# Side-chain swaps in a minibinder against a cytochrome c domain

An isoleucine in a surface loop sits at the centre of the modelled binding site on the target, a cytochrome c domain-containing protein from Pseudomonadota. The binder is a 66-residue design with three helices. All structures, and the effect of every sequence change, are computed rather than measured.

Target sequence: MTKPFIPSFLLTALLSLSAMADEPFEIGKRLFTQGAKPPCATCHTLSDAGSSGQIGPNLDELAPTTDMVMSAVKGGVGVMPAYEETLSSDEIKALAHYVTTATDK

Starting binder: SSFEEMKRRFFRYAQEMSRKPTLSPEERREARRVTAEGSKILAERYRKEGDEEMAEKYQEVYEAVR

Computed backbone of the complex, before any changes:
């Protein structure tokens, strides 16, 4: 009597799948620290990003809403430059998702 | 020192402007001028100190705000 073989490599391959991170969060964090020009981290304090910028508001204290972040990033406010010409709608949404998620605690 | 005093004044001003919900057109022009000037000075100082990363960051702020 022969038993069917279950290929061990299929089980190993399934175990190598990482838990999926929040992809918009990771995109937003990269934009916040590096991708935006100028980087948001240069002007803003946000603990999750490890930033301590002093030109703009401390985002941990402000705890902005999604609409506040999207509006400010699109059109600028005060001395903050507008990013709408250099960041896509999806990138601005990712920034807003990152900032609101990182400051919700 | 005069540099540390300038830096304190610059950040204090920027924090004050960030707390205002609306700036008049004159206030906005002045806020942008001060921010551009302060950022340029910081970029030049970081470059002299050999911190090219911080120099480039503040140069980008200057270009974006001027």
């Amino acid at each position: 009597m022969t038993k069917p073989f279950i290929p061990s490599f299929l089980l190993t391959a399934l175990l190598s799948l990482s838990a999926m991170a929040d992809e918009p969060f990771e995109i937003g964090k990269r934009l916040f620290t590096q991708g935006a020009k100028p980087p948001c981290a240069t002007c803003h304090t946000l603990s999750d990003a490890g930033s301590s910028g002093q030109i703009g508001p401390n985002l941990d204290e402000l705890a902005p809403t999604t609409d506040m972040v999207m509006s400010a990033v699109k059109g600028g406010v005060g001395v903050m430059p507008a990013y709408e010409e250099t960041l896509s709608s999806d990138e601005i949404k990712a920034l807003a998702h990152y900032v609101t998620t990182a400051t919700d605690k | 020192s005069s540099f540390e005093e300038m830096k304190r004044r610059f950040f204090r001003y920027a924090q004050e402007m960030s707390r205002k919900p609306t700036l008049s057109p004159e206030e906005r022009r002045e806020a942008r001028r001060v921010t551009a000037e302060g950022s340029k000075i910081l970029a030049e100082r970081y470059r002299k100190e050999g911190d090219e990363e911080m120099a480039e960051k503040y140069q980008e702020v200057y270009e974006a705000v001027r």

Initially, binder residues Phe10, Phe11, Ala14 and Tyr58 gather around target Ile55, while Gln15 and Arg28 form hydrogen bonds to the target backbone. The binder's Ser18 meets target Pro57, its Thr35 meets Val79, and its Glu60 and Ala64 meet Pro38. Each variant is compared with the reference, meaning the best design so far. All swaps are in the binder.

(1) The thing to know about glutamine in place of Ala14 is that it strengthens the predicted interaction. This helix 1 position rests against target Ile55 before and after, and binder Arg28 now also lies against target Gly78. The longer side chain may fill the space beside Ile55 more fully. The variant becomes the reference.

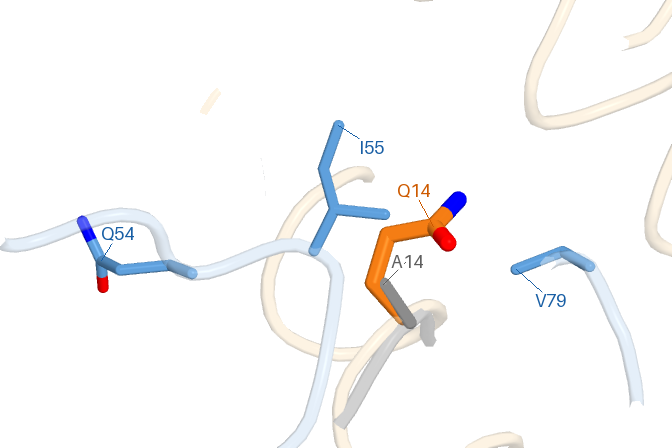
Glutamine (orange) in place of Ala14 (gray), with target Gln54, Ile55 and Val79 in blue. These views use one predicted model apiece and draw its polar contacts as dashes; the text counts only contacts that most of the models share.

(2) With asparagine in place of Ser39, the modelled interaction suffers badly. The serine, on helix 2, only grazes target Ile55, and the variant cannot be placed reliably on the target. There may be little room here for a larger residue.

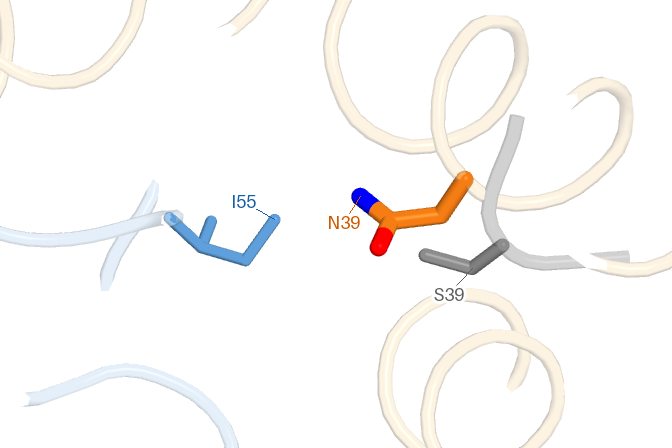
Asparagine in place of Ser39, with target Ile55.

(3) Predicted affinity for the variant with methionine in place of Phe11 and asparagine in place of Arg28 falls steeply. In the reference, Phe11 leans on target Gln54, and Arg28, on helix 2, hydrogen-bonds to the backbone of target Gly78. No dependable complex emerges. Asparagine may be too short for that bond, but losing the ring could matter as much.

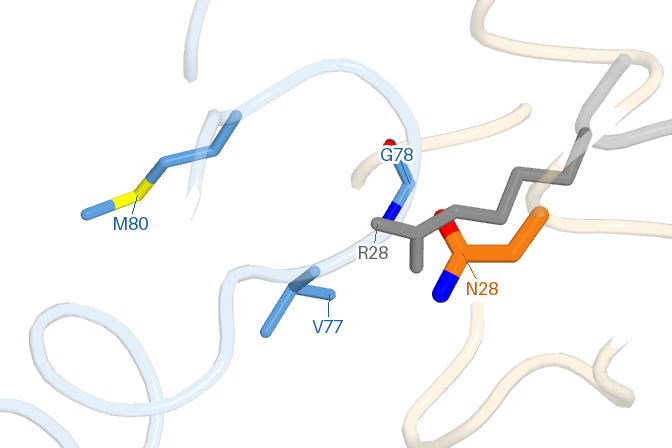
Asparagine in place of Arg28, with target Val77, Gly78 and Met80.

(4) For lysine in place of Met54 and glutamine in place of Glu60, binding is predicted to improve on the reference. Both lie on helix 3. Position 54 has no consistent target contact in either form, whereas Gln60 settles against target Pro38, which the glutamate only brushed. A neutral amide may suit the nonpolar proline better than a charge does, although neither swap is tested alone. Both are carried forward.

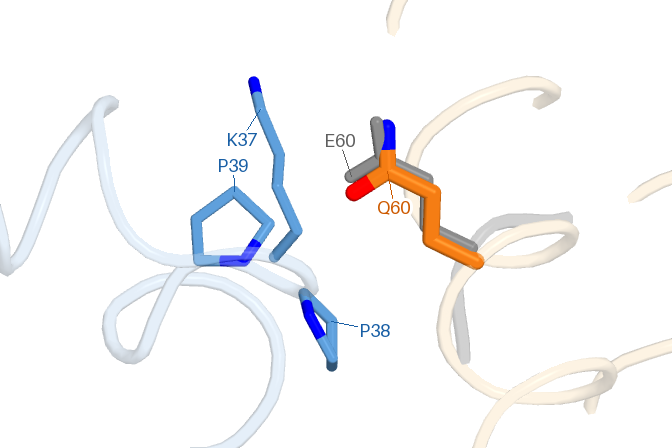
Glutamine in place of Glu60, with target Lys37, Pro38 and Pro39.

(5) The main point about leucine in place of Gln14 is that it greatly weakens the predicted interaction. Glutamine lies against target Ile55, while the leucine variant has no well-defined binding position. Since alanine and glutamine both fit, leucine's branched shape may be the difficulty, despite its hydrophobic match to isoleucine.

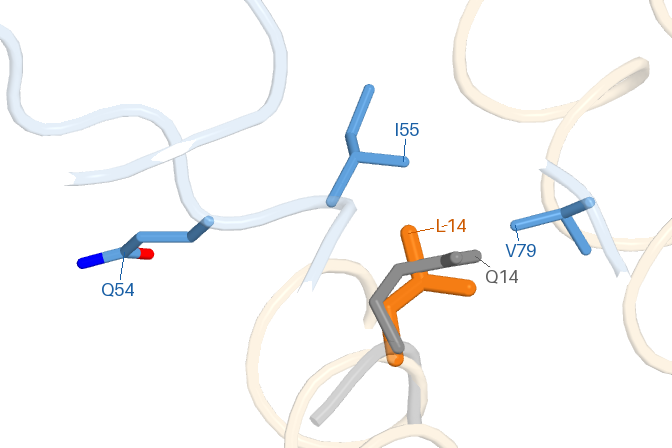
Leucine in place of Gln14, with target Gln54, Ile55 and Val79.

(6) With phenylalanine in place of Val61, the computed interaction suffers heavily. The valine, on helix 3, sits against target Pro38, and the variant's placement is uncertain. An aromatic ring is probably too bulky where this helix approaches the target.

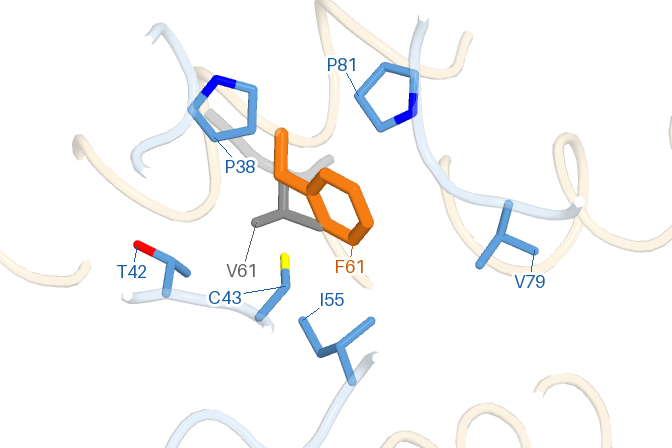
Phenylalanine in place of Val61, with target residues including Pro38, Thr42 and Cys43.

(7) Predicted affinity for the variant with valine in place of Ser18 and phenylalanine in place of Leu23 drops sharply. Ser18, on helix 1, contacts target Pro57, and Leu23, in a loop, skims target Gly78. Both swaps add bulk, but without a trustworthy model of the complex the loss cannot be assigned to either.

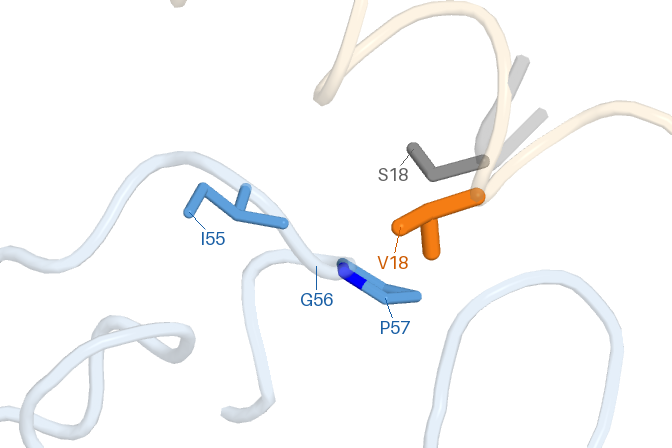
Valine in place of Ser18, overlaid on the earlier design's pose, with target Ile55, Gly56 and Pro57.

(8) For glycine in place of Lys57, binding is predicted to be much better than in the reference. The lysine, on helix 3, has only glancing contact with target Thr42, and glycine lies just within reach of Pro38, Pro39 and Thr42. Elsewhere, binder Tyr58 gains contact with target Ile55 and binder Gln60 with target Lys37, while binder Arg32 leaves target Val79. Glycine usually destabilizes a helix, but removing a long side chain may let its neighbours sit closer to the target. This variant becomes the reference.

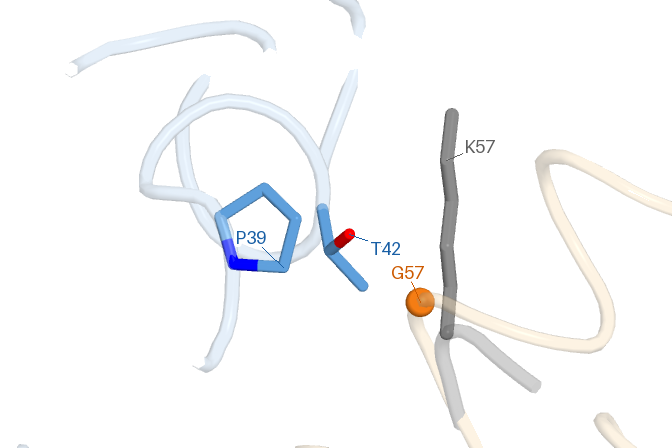
Glycine in place of Lys57, with target Pro39 and Thr42.

(9) The thing to know about isoleucine in place of Ala31 with leucine in place of Val65 is that the pair leaves the predicted interaction about the same. Both positions move from marginal to full contact with target Val79, and binder Thr35 joins them, but binder Ser18 loses target Pro57. The gains and the loss may cancel. Neither swap is kept.

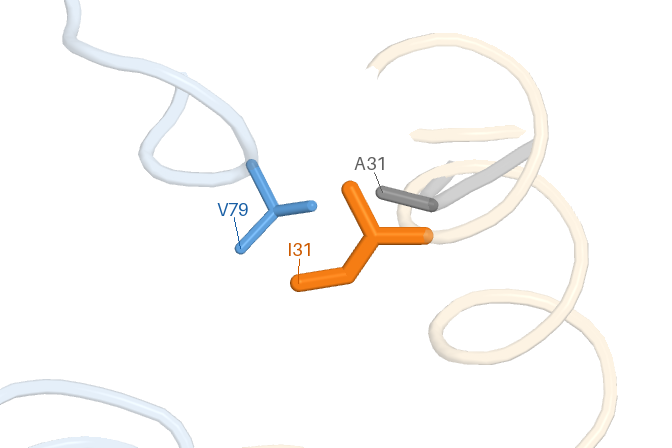
Isoleucine in place of Ala31, with target Val79.

(10) With lysine in place of Gln14 and phenylalanine in place of Ser18, the modelled interaction suffers severely. The original residues touch target Ile55 and Pro57, respectively, and the variant finds no convincing fit. A charge beside the isoleucine, a large ring against the proline, or both could be responsible.

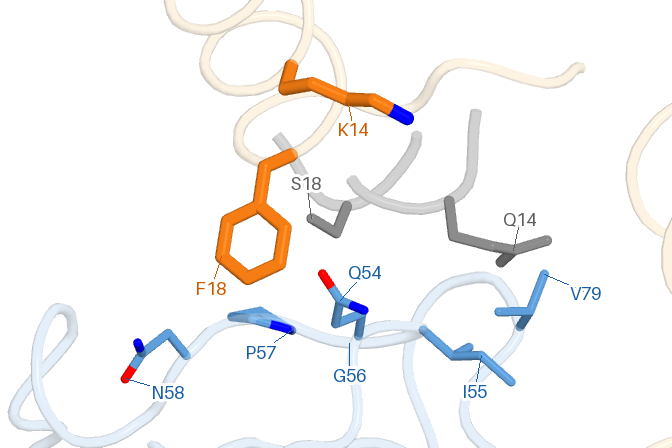
Lysine in place of Gln14 and phenylalanine in place of Ser18, overlaid on the earlier design's pose, with target residues including Ile55 and Pro57.

(11) Predicted affinity for the variant with alanine in place of Ser18 stays roughly the same. Alanine rests on target Pro57 as serine does, which suggests that a small side chain suffices and the hydroxyl adds little. The reference keeps serine.

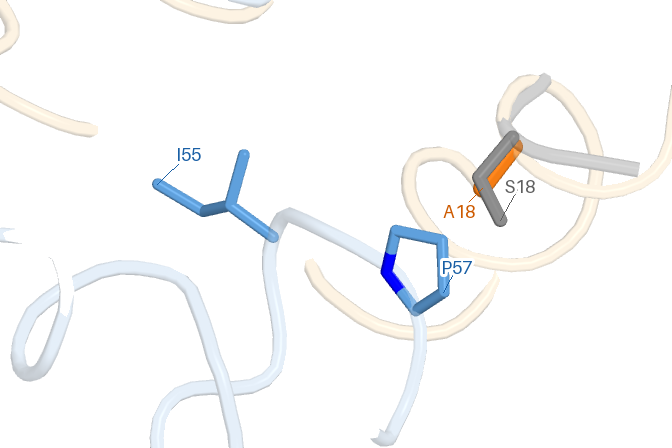
Alanine in place of Ser18, with target Ile55 and Pro57.

(12) For isoleucine in place of Phe10 and methionine in place of Thr35, binding is predicted to be far weaker than in the reference. There, Phe10 presses on target Ile55 from helix 1, and Thr35 lightly touches target Val79 from helix 2. The variant's contacts cannot be read with confidence. Losing the ring may leave a gap, or methionine may crowd the interface.

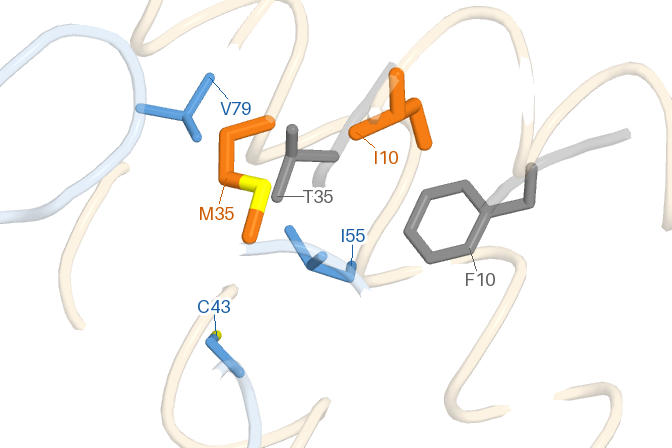
Isoleucine in place of Phe10 and methionine in place of Thr35, with target Cys43, Ile55 and Val79.

(13) The main point about valine in place of Phe10 with isoleucine in place of Val61 is that the pair greatly weakens the predicted interaction. The swaps alter the residues facing target Ile55 and target Pro38 and Thr42, respectively, and no reliable arrangement results. Both variants lacking Phe10 fare poorly, hinting that the ring matters, though each carries another swap.

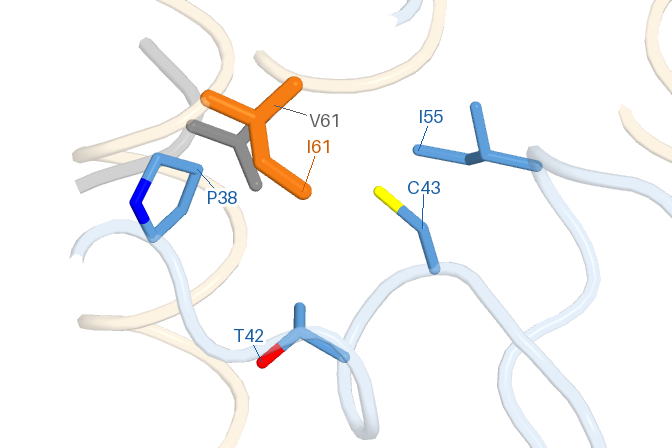
Isoleucine in place of Val61, with target Pro38, Thr42, Cys43 and Ile55.

(14) With threonine in place of Phe11 and phenylalanine in place of Val61, the computed interaction suffers badly. Thr11 keeps target Gln54 but loses Ile55. Phe61 keeps target Pro38 and trades Thr42 for Cys43 and Pro81. Binder Gln15 also loses its hydrogen bond to target Gly56, and binder Ser18 and Ala64 leave target Pro57 and Pro38. Such scattered losses suggest that the whole binder shifts.

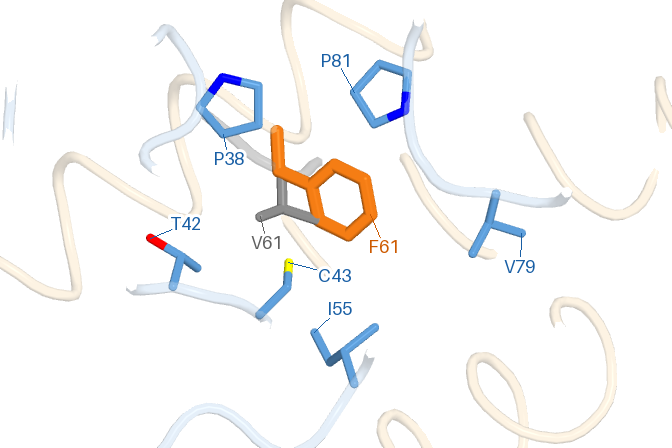
Phenylalanine in place of Val61, with target residues including Pro38, Cys43 and Pro81.

(15) Predicted affinity for the variant with leucine in place of Phe11 goes down sharply. Leucine still reaches target Gln54 but no longer Ile55, and binder Gln15 again loses its bond to the target's Gly56 backbone. A new contact between binder Leu23 and target Gly78 does not compensate. This single swap suggests that position 11 needs the ring's reach as well as its hydrophobicity.

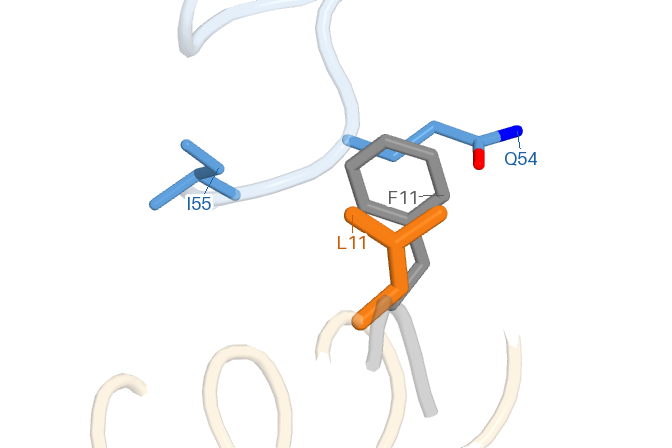
Leucine in place of Phe11, with target Gln54 and Ile55.

(16) For tyrosine in place of Phe11 and methionine in place of Val61, predicted binding falls far below the reference. Phe11 spans target Gln54 and Ile55, and Val61 spans target Pro38 and Thr42, but the variant has no clear binding mode. The added hydroxyl or the longer methionine may disturb a close fit, and their effects cannot be separated.

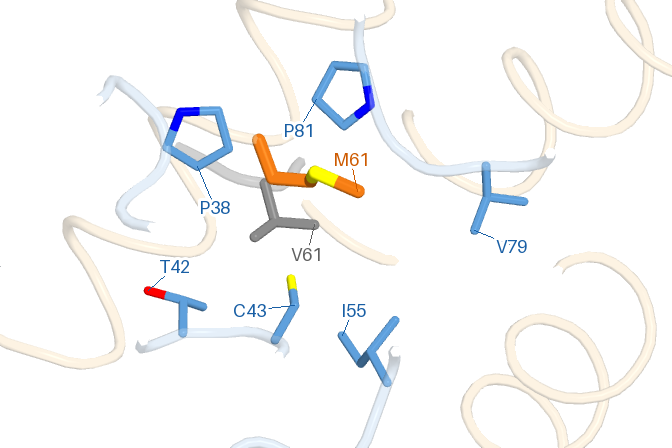
Methionine in place of Val61, with target residues including Pro38, Thr42 and Ile55.

(17) The thing to know about glutamine in place of Gly57 is that it weakens the predicted interaction. Glutamine makes firmer contact with target Thr42, yet binder Tyr58 loses target Ile55 and binder Arg32 returns to target Val79. This partly reverses the changes in variant 8, consistent with a long side chain here hindering the seating of helix 3.

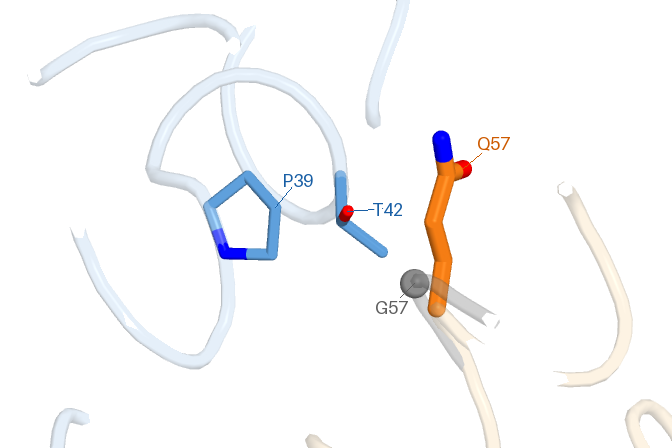
Glutamine in place of Gly57, with target Pro39 and Thr42.

(18) With phenylalanine in place of Ser39, the modelled interaction suffers greatly. Serine's slight contact with target Ile55 gives way to a poorly defined complex. Polar asparagine and nonpolar phenylalanine both do badly here, so size is the likelier constraint.

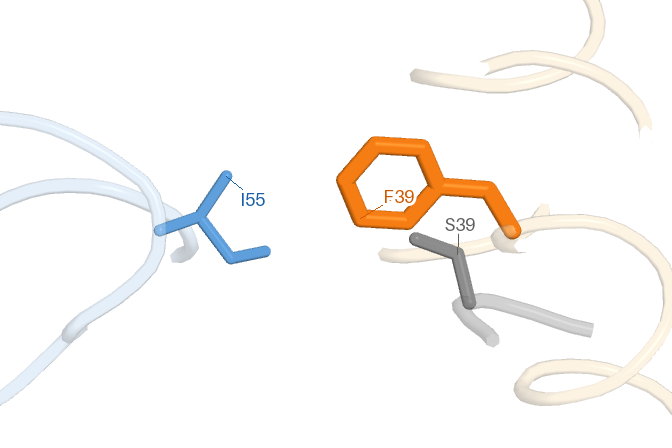
Phenylalanine in place of Ser39, with target Ile55.

(19) Predicted affinity for the variant with leucine in place of Gln14 and arginine in place of Gly57 falls steeply. Leu14 retains target Ile55, and Arg57 lies against target Thr42. However, the binder's Phe10, Tyr58 and Gln60 lose target Ile55, Thr42 and Lys37, respectively, while its Arg32 regains Val79. In light of variants 5 and 17, both swaps may contribute by displacing their neighbours.

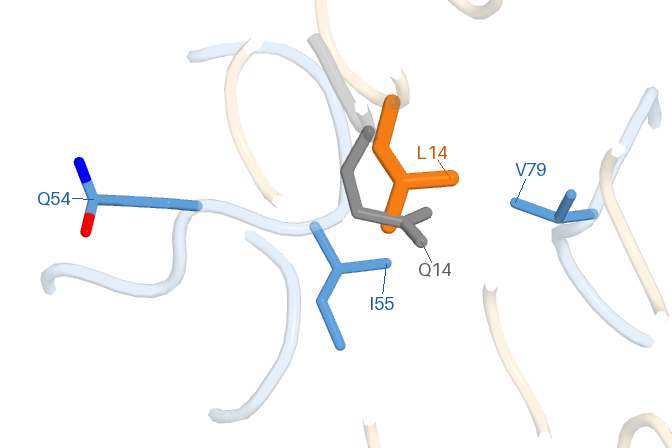
Leucine in place of Gln14, with target Gln54, Ile55 and Val79.

The best design overall is variant 8, which differs from the start by Gln14, Lys54, Gly57 and Gln60. Its interface is modelled with confidence, and its predicted binding is far better than that of the starting design.

Final binder: SSFEEMKRRFFRYQQEMSRKPTLSPEERREARRVTAEGSKILAERYRKEGDEEKAEGYQQVYEAVR

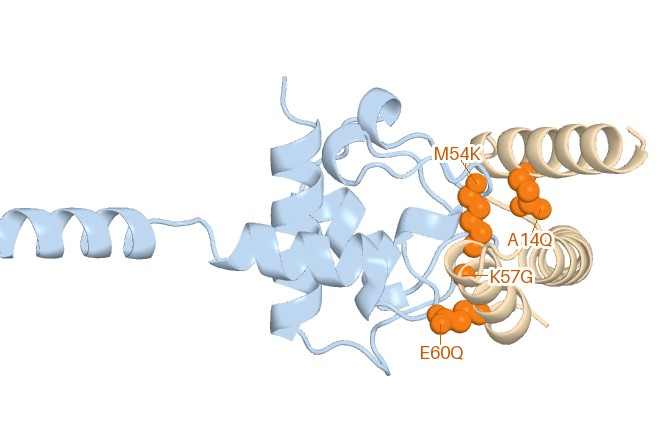
The final complex, with the target in pale blue, the binder in pale orange and the side chains that differ from the start as orange spheres.

The predictions favor a binder that encloses target Ile55 with Phe10, Phe11, Gln14 and Tyr58. Single swaps support phenylalanine over leucine at position 11, and glutamine over alanine or leucine at 14. The case for Phe10 rests on paired swaps. Binder Gln15 hydrogen-bonds to the backbone of target Gln54 and Gly56, and Arg28 to that of target Gly78, although neither is tested alone.

Along helix 3, the favored arrangement sets Gln60, a compact Val61 and Ala64 against target Pro38, with glycine rather than a long side chain at 57. Small residues suit the binder's positions 18 (serine or alanine) and 39 (serine). The predictions argue against enlarging position 39 or putting a ring at 61, and the extra hydrophobic contact tried at target Val79 brings no net gain. A new contact appears to be worth little if it costs those already made with the target loop around Ile55.